The target was a toxin, or possibly one domain of it, with this sequence: MAELFDLDLLDGDDPFEIDVQAAHLFKHPRLGIADIHEVWASDPMFYPAKLPAHWLMVAEVHGQVLMVPLAPTRDANPAKCRPIGCYQASNHLADQYRRDR

The starting binder was a 119-residue nanobody (VHH): QVQLQESGGGLVQAGGSLRLSCAASGYTFGIRIMGWYRQAPGKEREFVAAITSSGRTYYADSVKGRFTISRDNAKNTVYLQMNSLKPEDTAVYYCAALQRVSGVSSYYWGQGTQVTVSS

The predicted pose of the binder on its target:
């Protein structure tokens, strides 16, 4: 039913729409906006996600496999996507990433 | 490496229409999407409309039904037909293109064209 946004249309230099006023919604005490950018810079793998996310962006950063759920922008801009959070990947997802990288 | 030149801006009365054009030149291989953004004084640049090389279109909610984006592949040109213009549409309109070559993506921007909608 829902079509996933096209990752190939993202602006590789500035791919994220991050609402600085909503940054407090990233409730992991050690993971924030900077970690999202590091995942992007670490040659990530992308897996389909459950709505409202379209993609899980996954990479190993400083010895941890991190997962960033990505949704489309609120303004329909195809050049950006909206990170919903940043989390340590589950063991299952981390194993999948390590097999696929 | 890609140059974008906008044209068609100007002064128009509310309810009127304008047609913007953006021509791409230089090394245009690998352009995946072209589109329009706008910036009013004191505001952030915002997305307006885009069209992919396959013809898929995207529109911001604020312009749906009033603006139409189209493309002439033979001229490497995109057009923005703006109907039912409102004073809130007043902004500098920028053309943008995403080029992707050998896995490297780059966004290019035009210099902008002023659209002023008077009440």
């Amino acid at each position: 039913m829902a079509e996933l946004f096209d990752l190939d249309l993202l602006d590789g230099d500035d791919p994220f729409e991050i609402d600085v006023q909503a940054a407090h919604l990233f409730k992991h005490p050690r993971l924030g906006i900077a970690d999202i950018h590091e995942v992007w810079a670490s040659d990530p793998m992308f897996y389909p996600a459950k709505l409202p996310a379209h993609w899980l962006m996954v990479a190993e950063v400083h010895g941890q496999v991190l997962m960033v759920p990505l949704a489309p922008t609120r303004d329909a801009n195809p050049a950006k996507c909206r990170p919903i959070g940043c989390y340590q990947a589950s063991n299952h997802l981390a194993d999948q990433y390590r097999r696929d990288r | 490496q890609v140059q974008l030149q906008e044209s068609g801006g100007g002064l128009v009365q509310a309810g009127g229409s304008l047609r913007l054009s953006c021509a791409a030149s230089g090394y245009t291989f690998g352009i995946r999407i072209m589109g329009w953004y706008r910036q009013a004084p004191g505001k952030e640049r915002e997305f307006v409309a885009a069209i992919t090389s396959s013809g898929r279109t995207y529109y911001a909610d604020s312009v749906k039904g009033r603006f139409t984006i189209s493309r002439d592949n033979a001229k490497n040109t995109v057009y923005l037909q703006m109907n039912s213009l409102k004073p809130e549409d007043t902004a500098v309109y920028y053309c943008a293109a995403l080029q992707r070559v050998s896995g490297v993506s780059s966004y290019y921007w035009g210099q902008g064209t002023q659209v002023t909608v008077s009440s």

The site brought together two parts of the target. One was an acidic region near the N-terminus, with D8 and L9 in a helix and E3 and D11 in loops on either side. The other was a loop running from D75 to A79. Residues are numbered sequentially along each chain, with no antibody numbering scheme. All structures and outcomes described here came from computation, and none was measured.

In the starting model, the binder's I33, T52, Y58 and L98 gathered around target L9, with I33 and Y58 also meeting P78. Framework residue F47 lay against target A76, N77 and P78, and Y37 hydrogen-bonded to N77. Binder R32 and R56 formed salt bridges with target D8 and E3, respectively, while binder Y107 rested on target D11 and A79. Each variant was made from, and compared with, the best design at the time, called the parent sequence.

Following F29D, I33Y and T52M together, the binder was predicted to hold the target less tightly. The variant could not be placed on the target with confidence, so its new contacts were unknown. In the parent, F29 in CDR1 had no stable partner, whereas I33 in CDR1 and T52 in CDR2 both touched target L9. Enlarging both may have crowded that leucine, but no single substitution could be blamed, and the starting sequence remained the parent.

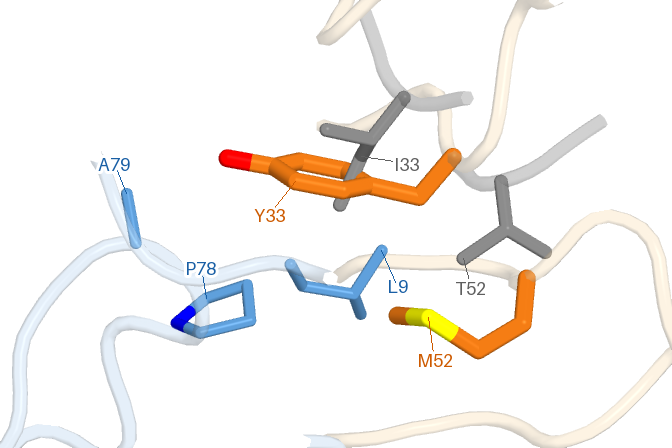
I33Y and T52M are shown with target L9, P78 and A79, with old side chains in gray, new ones in orange and target residues in blue. The close-ups each come from a single predicted structure, whose polar contacts are dashed; the discussion ignores those that don't recur across predictions.

The Y107S variant's modelled binding outperformed that of the parent sequence. The tyrosine, in CDR3, had leaned on target D11 and A79, whereas serine hydrogen-bonded to target D13 through both side chain and backbone. Elsewhere, binder A50 gained contact with target P78, and binder L98 with target D11. A small hydroxyl-bearing residue probably let CDR3 settle closer to the acidic loop. Y107S was carried forward.

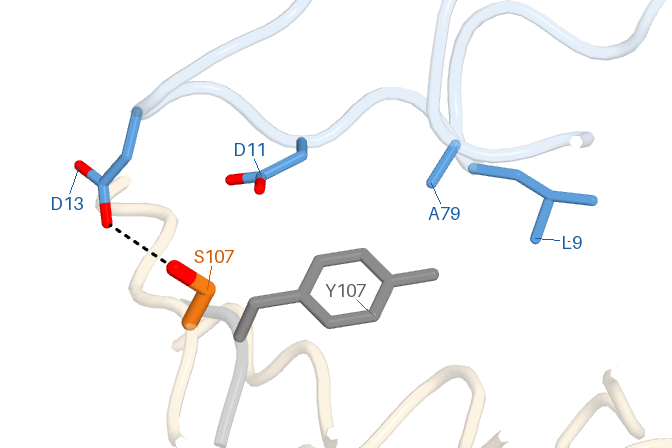
Y107S is shown with target L9, D11, D13 and A79.

The S107K substitution reduced predicted affinity for the target. Lysine lay against target D11 and formed a salt bridge with it, but the hydrogen bonds to D13 disappeared. A positive charge looks attractive beside aspartates, yet an exposed ion pair on a flexible side chain often gains little, and here it apparently did not repay the loss. Serine stayed.

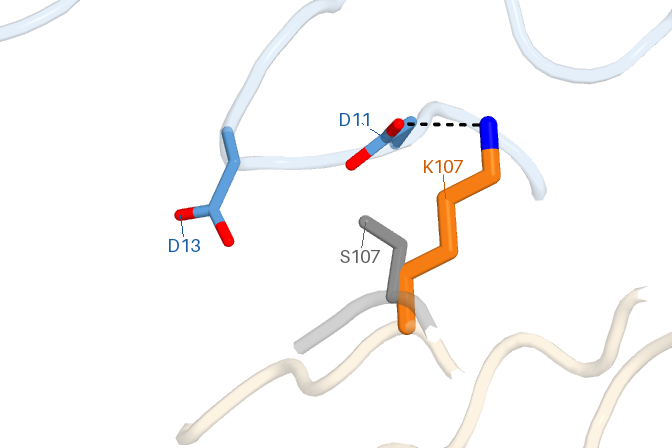
S107K is shown beside target D11 and D13.

Consider S102D, which tended to leave computed binding alone. Neither serine nor aspartate at this CDR3 position kept up any contact with the target, which probably explains why an extra negative charge was tolerated against so acidic a partner. The substitution was not adopted.

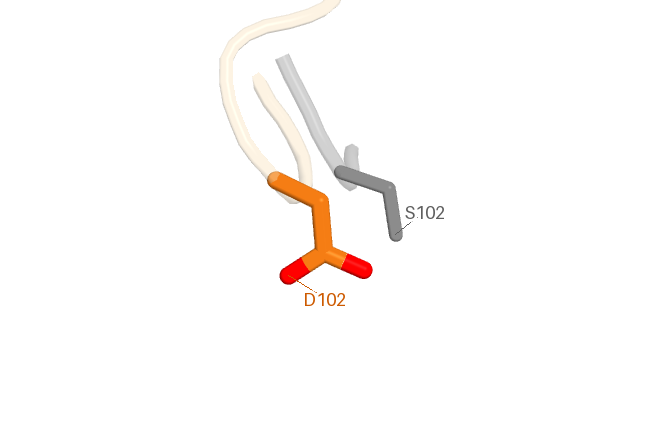
S102D is shown with no target residue near enough to draw.

In the prediction, F29D, T52S and L98I together left the binder holding the target far more tightly. Position 29 had no lasting target contact before or after, and S52 touched target L9 as threonine had. In CDR3, L98 had lain against target L9, L10 and D11, whereas I98 met D11 and A79. Isoleucine branches closer to the backbone and may have fitted better between the two parts of the site, although the credit could not be divided among the substitutions. All three entered the parent sequence.

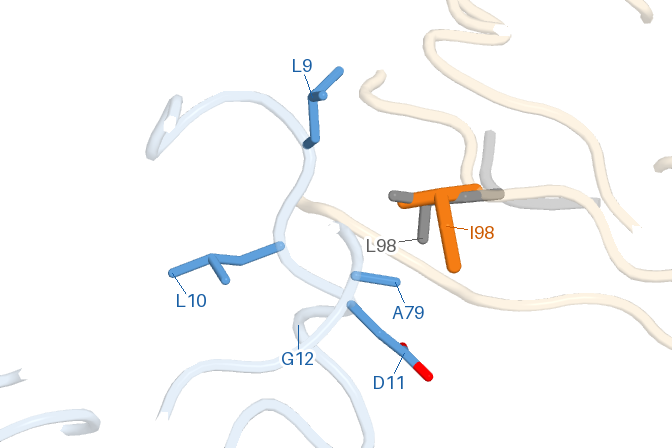
L98I is shown with target L9, L10, D11, G12 and A79.

With I98R, the binder was expected to bind far less tightly. Isoleucine had been tucked against target D11 and A79, and with arginine no reliable arrangement of the complex emerged. A long, charged side chain was probably hard to accommodate in that space, even with an aspartate nearby. I98 was retained.

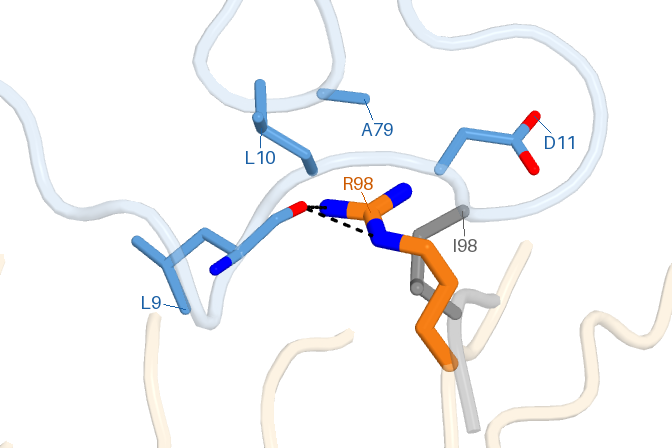
I98R is shown with target L9, L10, D11 and A79.

The R32Q variant's predicted binding paralleled that of the parent sequence. Arginine in CDR1 had formed a salt bridge with target D8, while glutamine only grazed D8 and L9. The bridge thus seemed to contribute little, perhaps because water solvated the separated charges nearly as well. A conspicuous contact in a model need not be an important one. The parent kept R32.

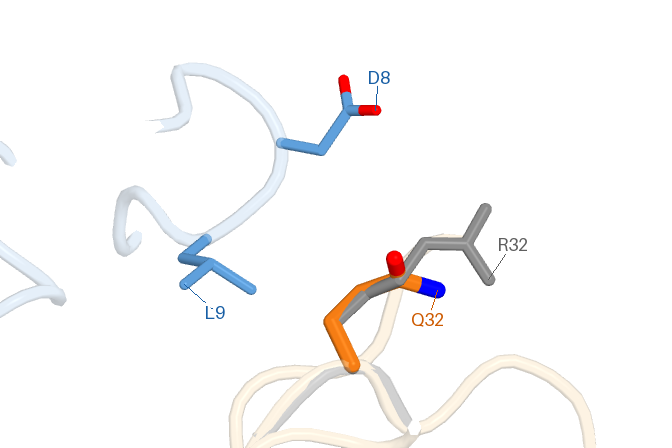
R32Q is shown beside target D8 and L9.

The I98N substitution greatly reduced modelled affinity. Asparagine still touched target D11 but no longer reached A79, and binder S107 lost a hydrogen bond that it made to D11 in the parent. Asparagine is not much smaller than isoleucine, so the result suggested a need for nonpolar surface here, with the packing at 98 perhaps also steadying the nearby hydrogen bonds. The variant was set aside.

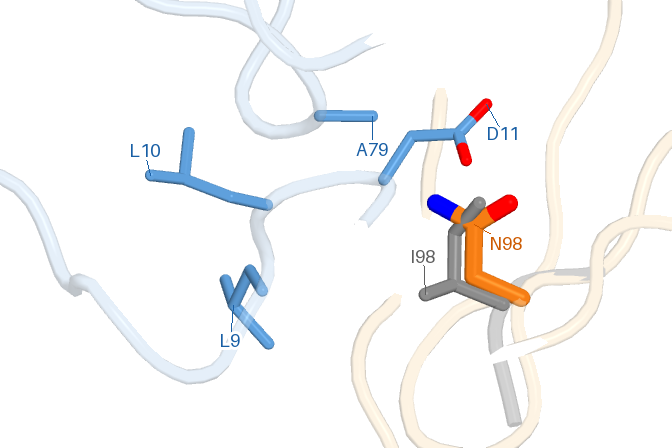
I98N is shown among target L9, L10, D11 and A79.

Consider S107R, which made computed binding much worse. Serine had been hydrogen-bonding to both target D11 and D13. Arginine traded those bonds for packing and a salt bridge with D11 alone, and binder I98 came away from target A79. As with lysine, a long cation seemed a poor replacement for short, closely placed hydrogen bonds, and S107 was kept.

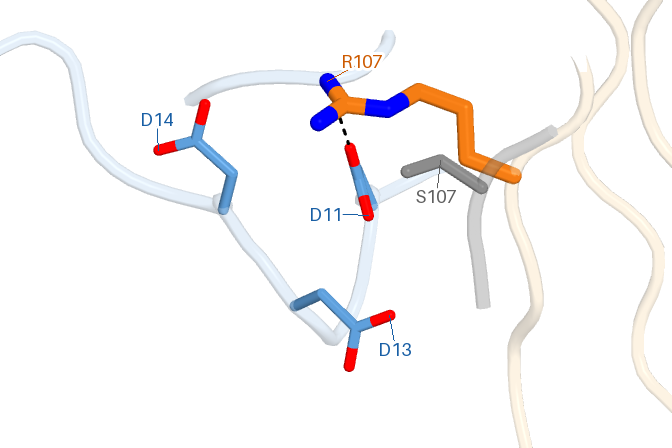
S107R is shown with target D11, D13 and D14.

Probably, judging from the prediction, R100V, S106R and S107Q together left the binder attached far less tightly. In the parent's CDR3, R100 had a salt bridge to target D8, S106 brushed D11 and D13, and S107 hydrogen-bonded to both. The variant gave no trustworthy bound structure. Losing S107 was a plausible cause, given the earlier substitutions there, but the other changes could also have contributed. None was carried forward.

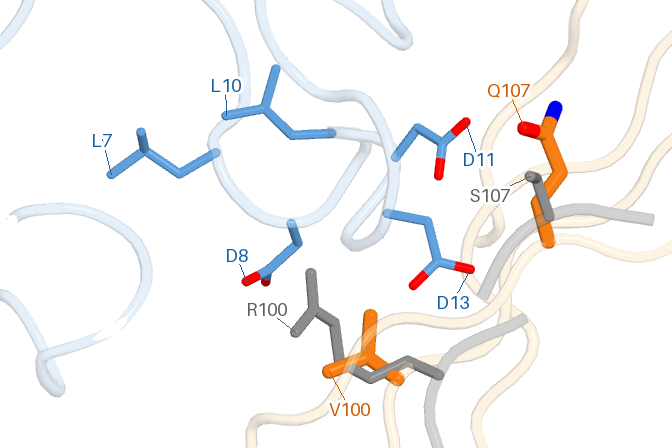
S107Q and R100V are shown with target L7, D8, L10, D11 and D13.

Following I98Y, the binder was predicted to grip the target much less tightly. Its position on the target became uncertain, so nothing could be said about what replaced isoleucine's contacts with target D11 and A79. The aromatic ring may simply have been too bulky. Taken with arginine and asparagine, tyrosine pointed to a preference for a compact aliphatic side chain, and the parent sequence stood.

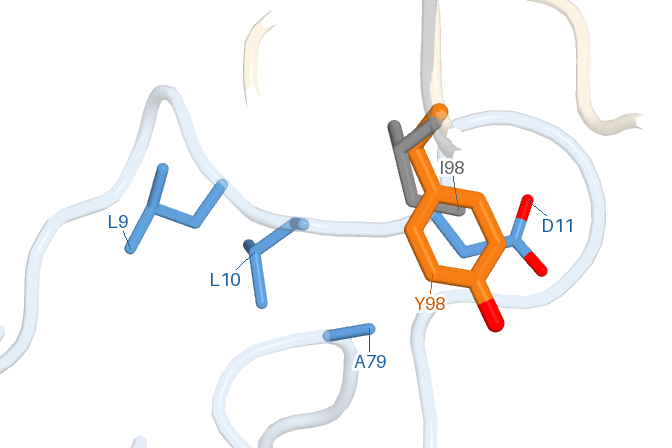
I98Y is shown alongside target L9, L10, D11 and A79.

The I33L variant's computed binding surpassed that of the parent sequence. Leucine preserved this CDR1 position's contacts with target L9 and P78 and added one with A79. The two isomers are similarly hydrophobic, so the gain probably came from shape, with leucine's more distant branch covering the nonpolar patch more fully. I33L joined the parent sequence.

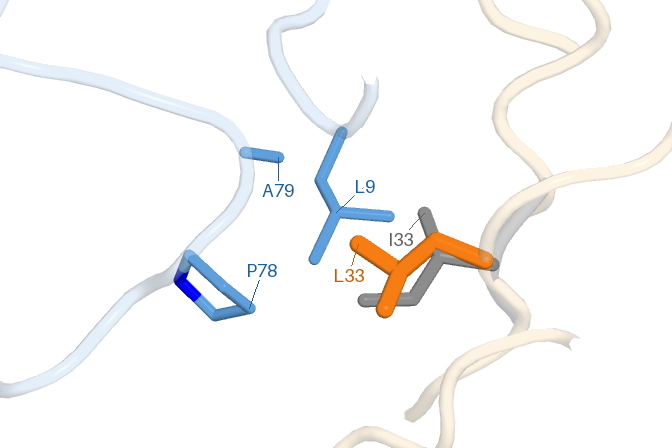
I33L is shown with target L9, P78 and A79.

The S52V substitution lowered expected affinity for the target. Valine touched target L9 just as serine had, but binder Y58 lost its contact with L9, and binder L33 lost its contact with A79. The larger, branched side chain may have nudged its neighbors out of place, offsetting any benefit of added hydrophobicity. S52 remained.

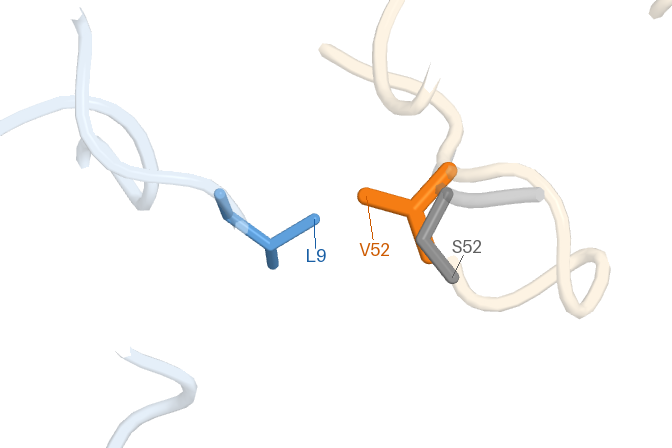
S52V is shown beside target L9.

Consider L33Y, which sharply worsened predicted binding. Tyrosine still lay on target P78 and A79 but gave up L9. Leucine had spanned the helix and the loop, and the larger, more rigid ring apparently could not fit against both. This also made I33Y a plausible contributor to the loss seen earlier with F29D and T52M. The parent kept L33.

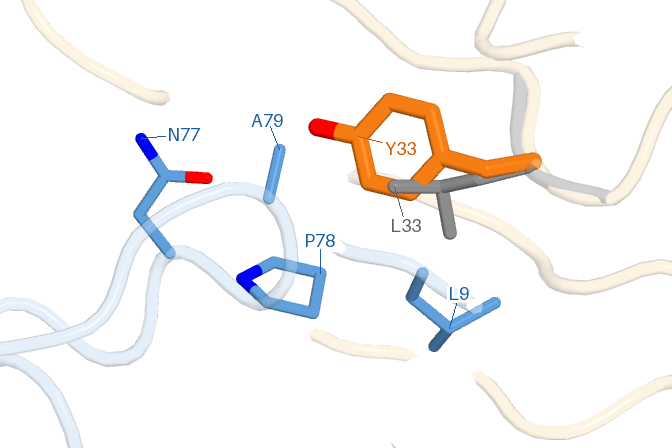
L33Y is shown with target L9, N77, P78 and A79.

In the model, Y59M left the binder holding the target about as tightly as before. Both tyrosine and methionine at this CDR2 position only skimmed target A76. Unlike its neighbor Y58, the residue seemed too peripheral to matter much, and the parent sequence was unchanged.

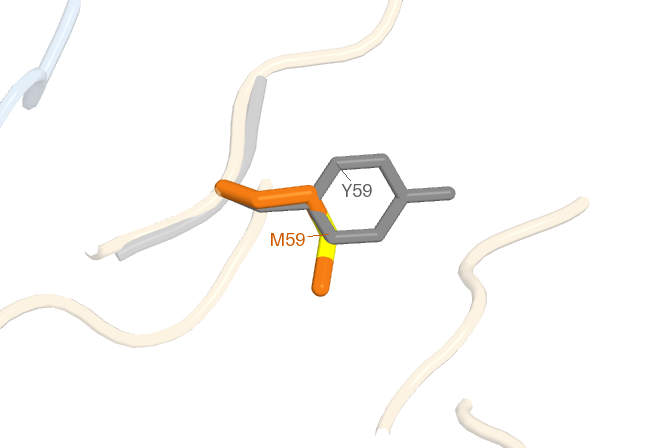
Y59M is shown with no target residue close enough to be drawn.

After R100D, the binder was expected to bind the target less tightly. In this parent, the CDR3 arginine made only glancing contact with target D8, and aspartate made no consistent contact at all. So faint a contact hardly explained the loss. Reversing the charge near an acidic surface may have turned a longer-range attraction into repulsion. R100 was retained.

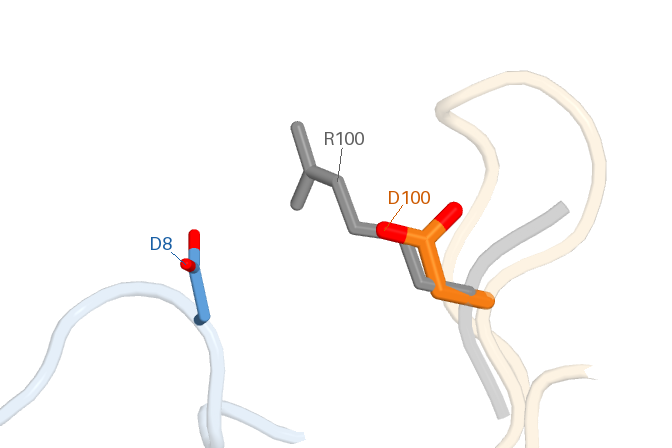
R100D is shown with target D8.

The best design overall carried F29D, I33L, T52S, L98I and Y107S. It was predicted to bind far better than the starting nanobody, and its interface was modelled with confidence. Its sequence was: QVQLQESGGGLVQAGGSLRLSCAASGYTDGIRLMGWYRQAPGKEREFVAAISSSGRTYYADSVKGRFTISRDNAKNTVYLQMNSLKPEDTAVYYCAAIQRVSGVSSSYWGQGTQVTVSS

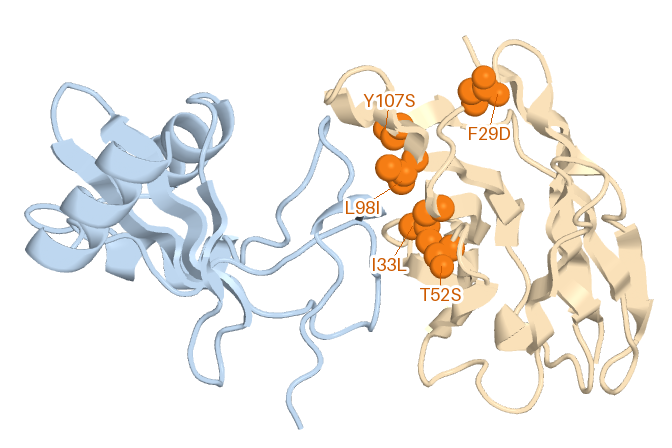
The whole final complex is shown with the target in pale blue, the binder in pale orange and the side chains that differ from the start as orange spheres.

Against this target, the predictions favored closely fitting aliphatic side chains where the two parts of the site met. Leucine at binder position 33 covered target L9, P78 and A79, and isoleucine at 98 lay against D11 and A79. Around them, a small serine at 52 sat on target L9, binder Y58 spanned L9 and P78, and binder A50 met P78. Framework residues Y37 and F47 held the target's D75 to A79 loop, and binder R56 paired with target E3, although these three, like A50 and Y58, were never varied.

Along the acidic loop, the predictions favored small hydrogen-bonding residues. Binder S107 engaged target D11 and D13, and the unchanged S105 bonded to the backbone of target L10 and G12. Arginine was preferred to aspartate at binder position 100, while the substitutions tried at 32, 59 and 102 made little difference. The predictions argued against tyrosine at 33, valine at 52, charged, polar or aromatic replacements at 98, and lysine or arginine at 107, however inviting the target's aspartates made a positive charge appear.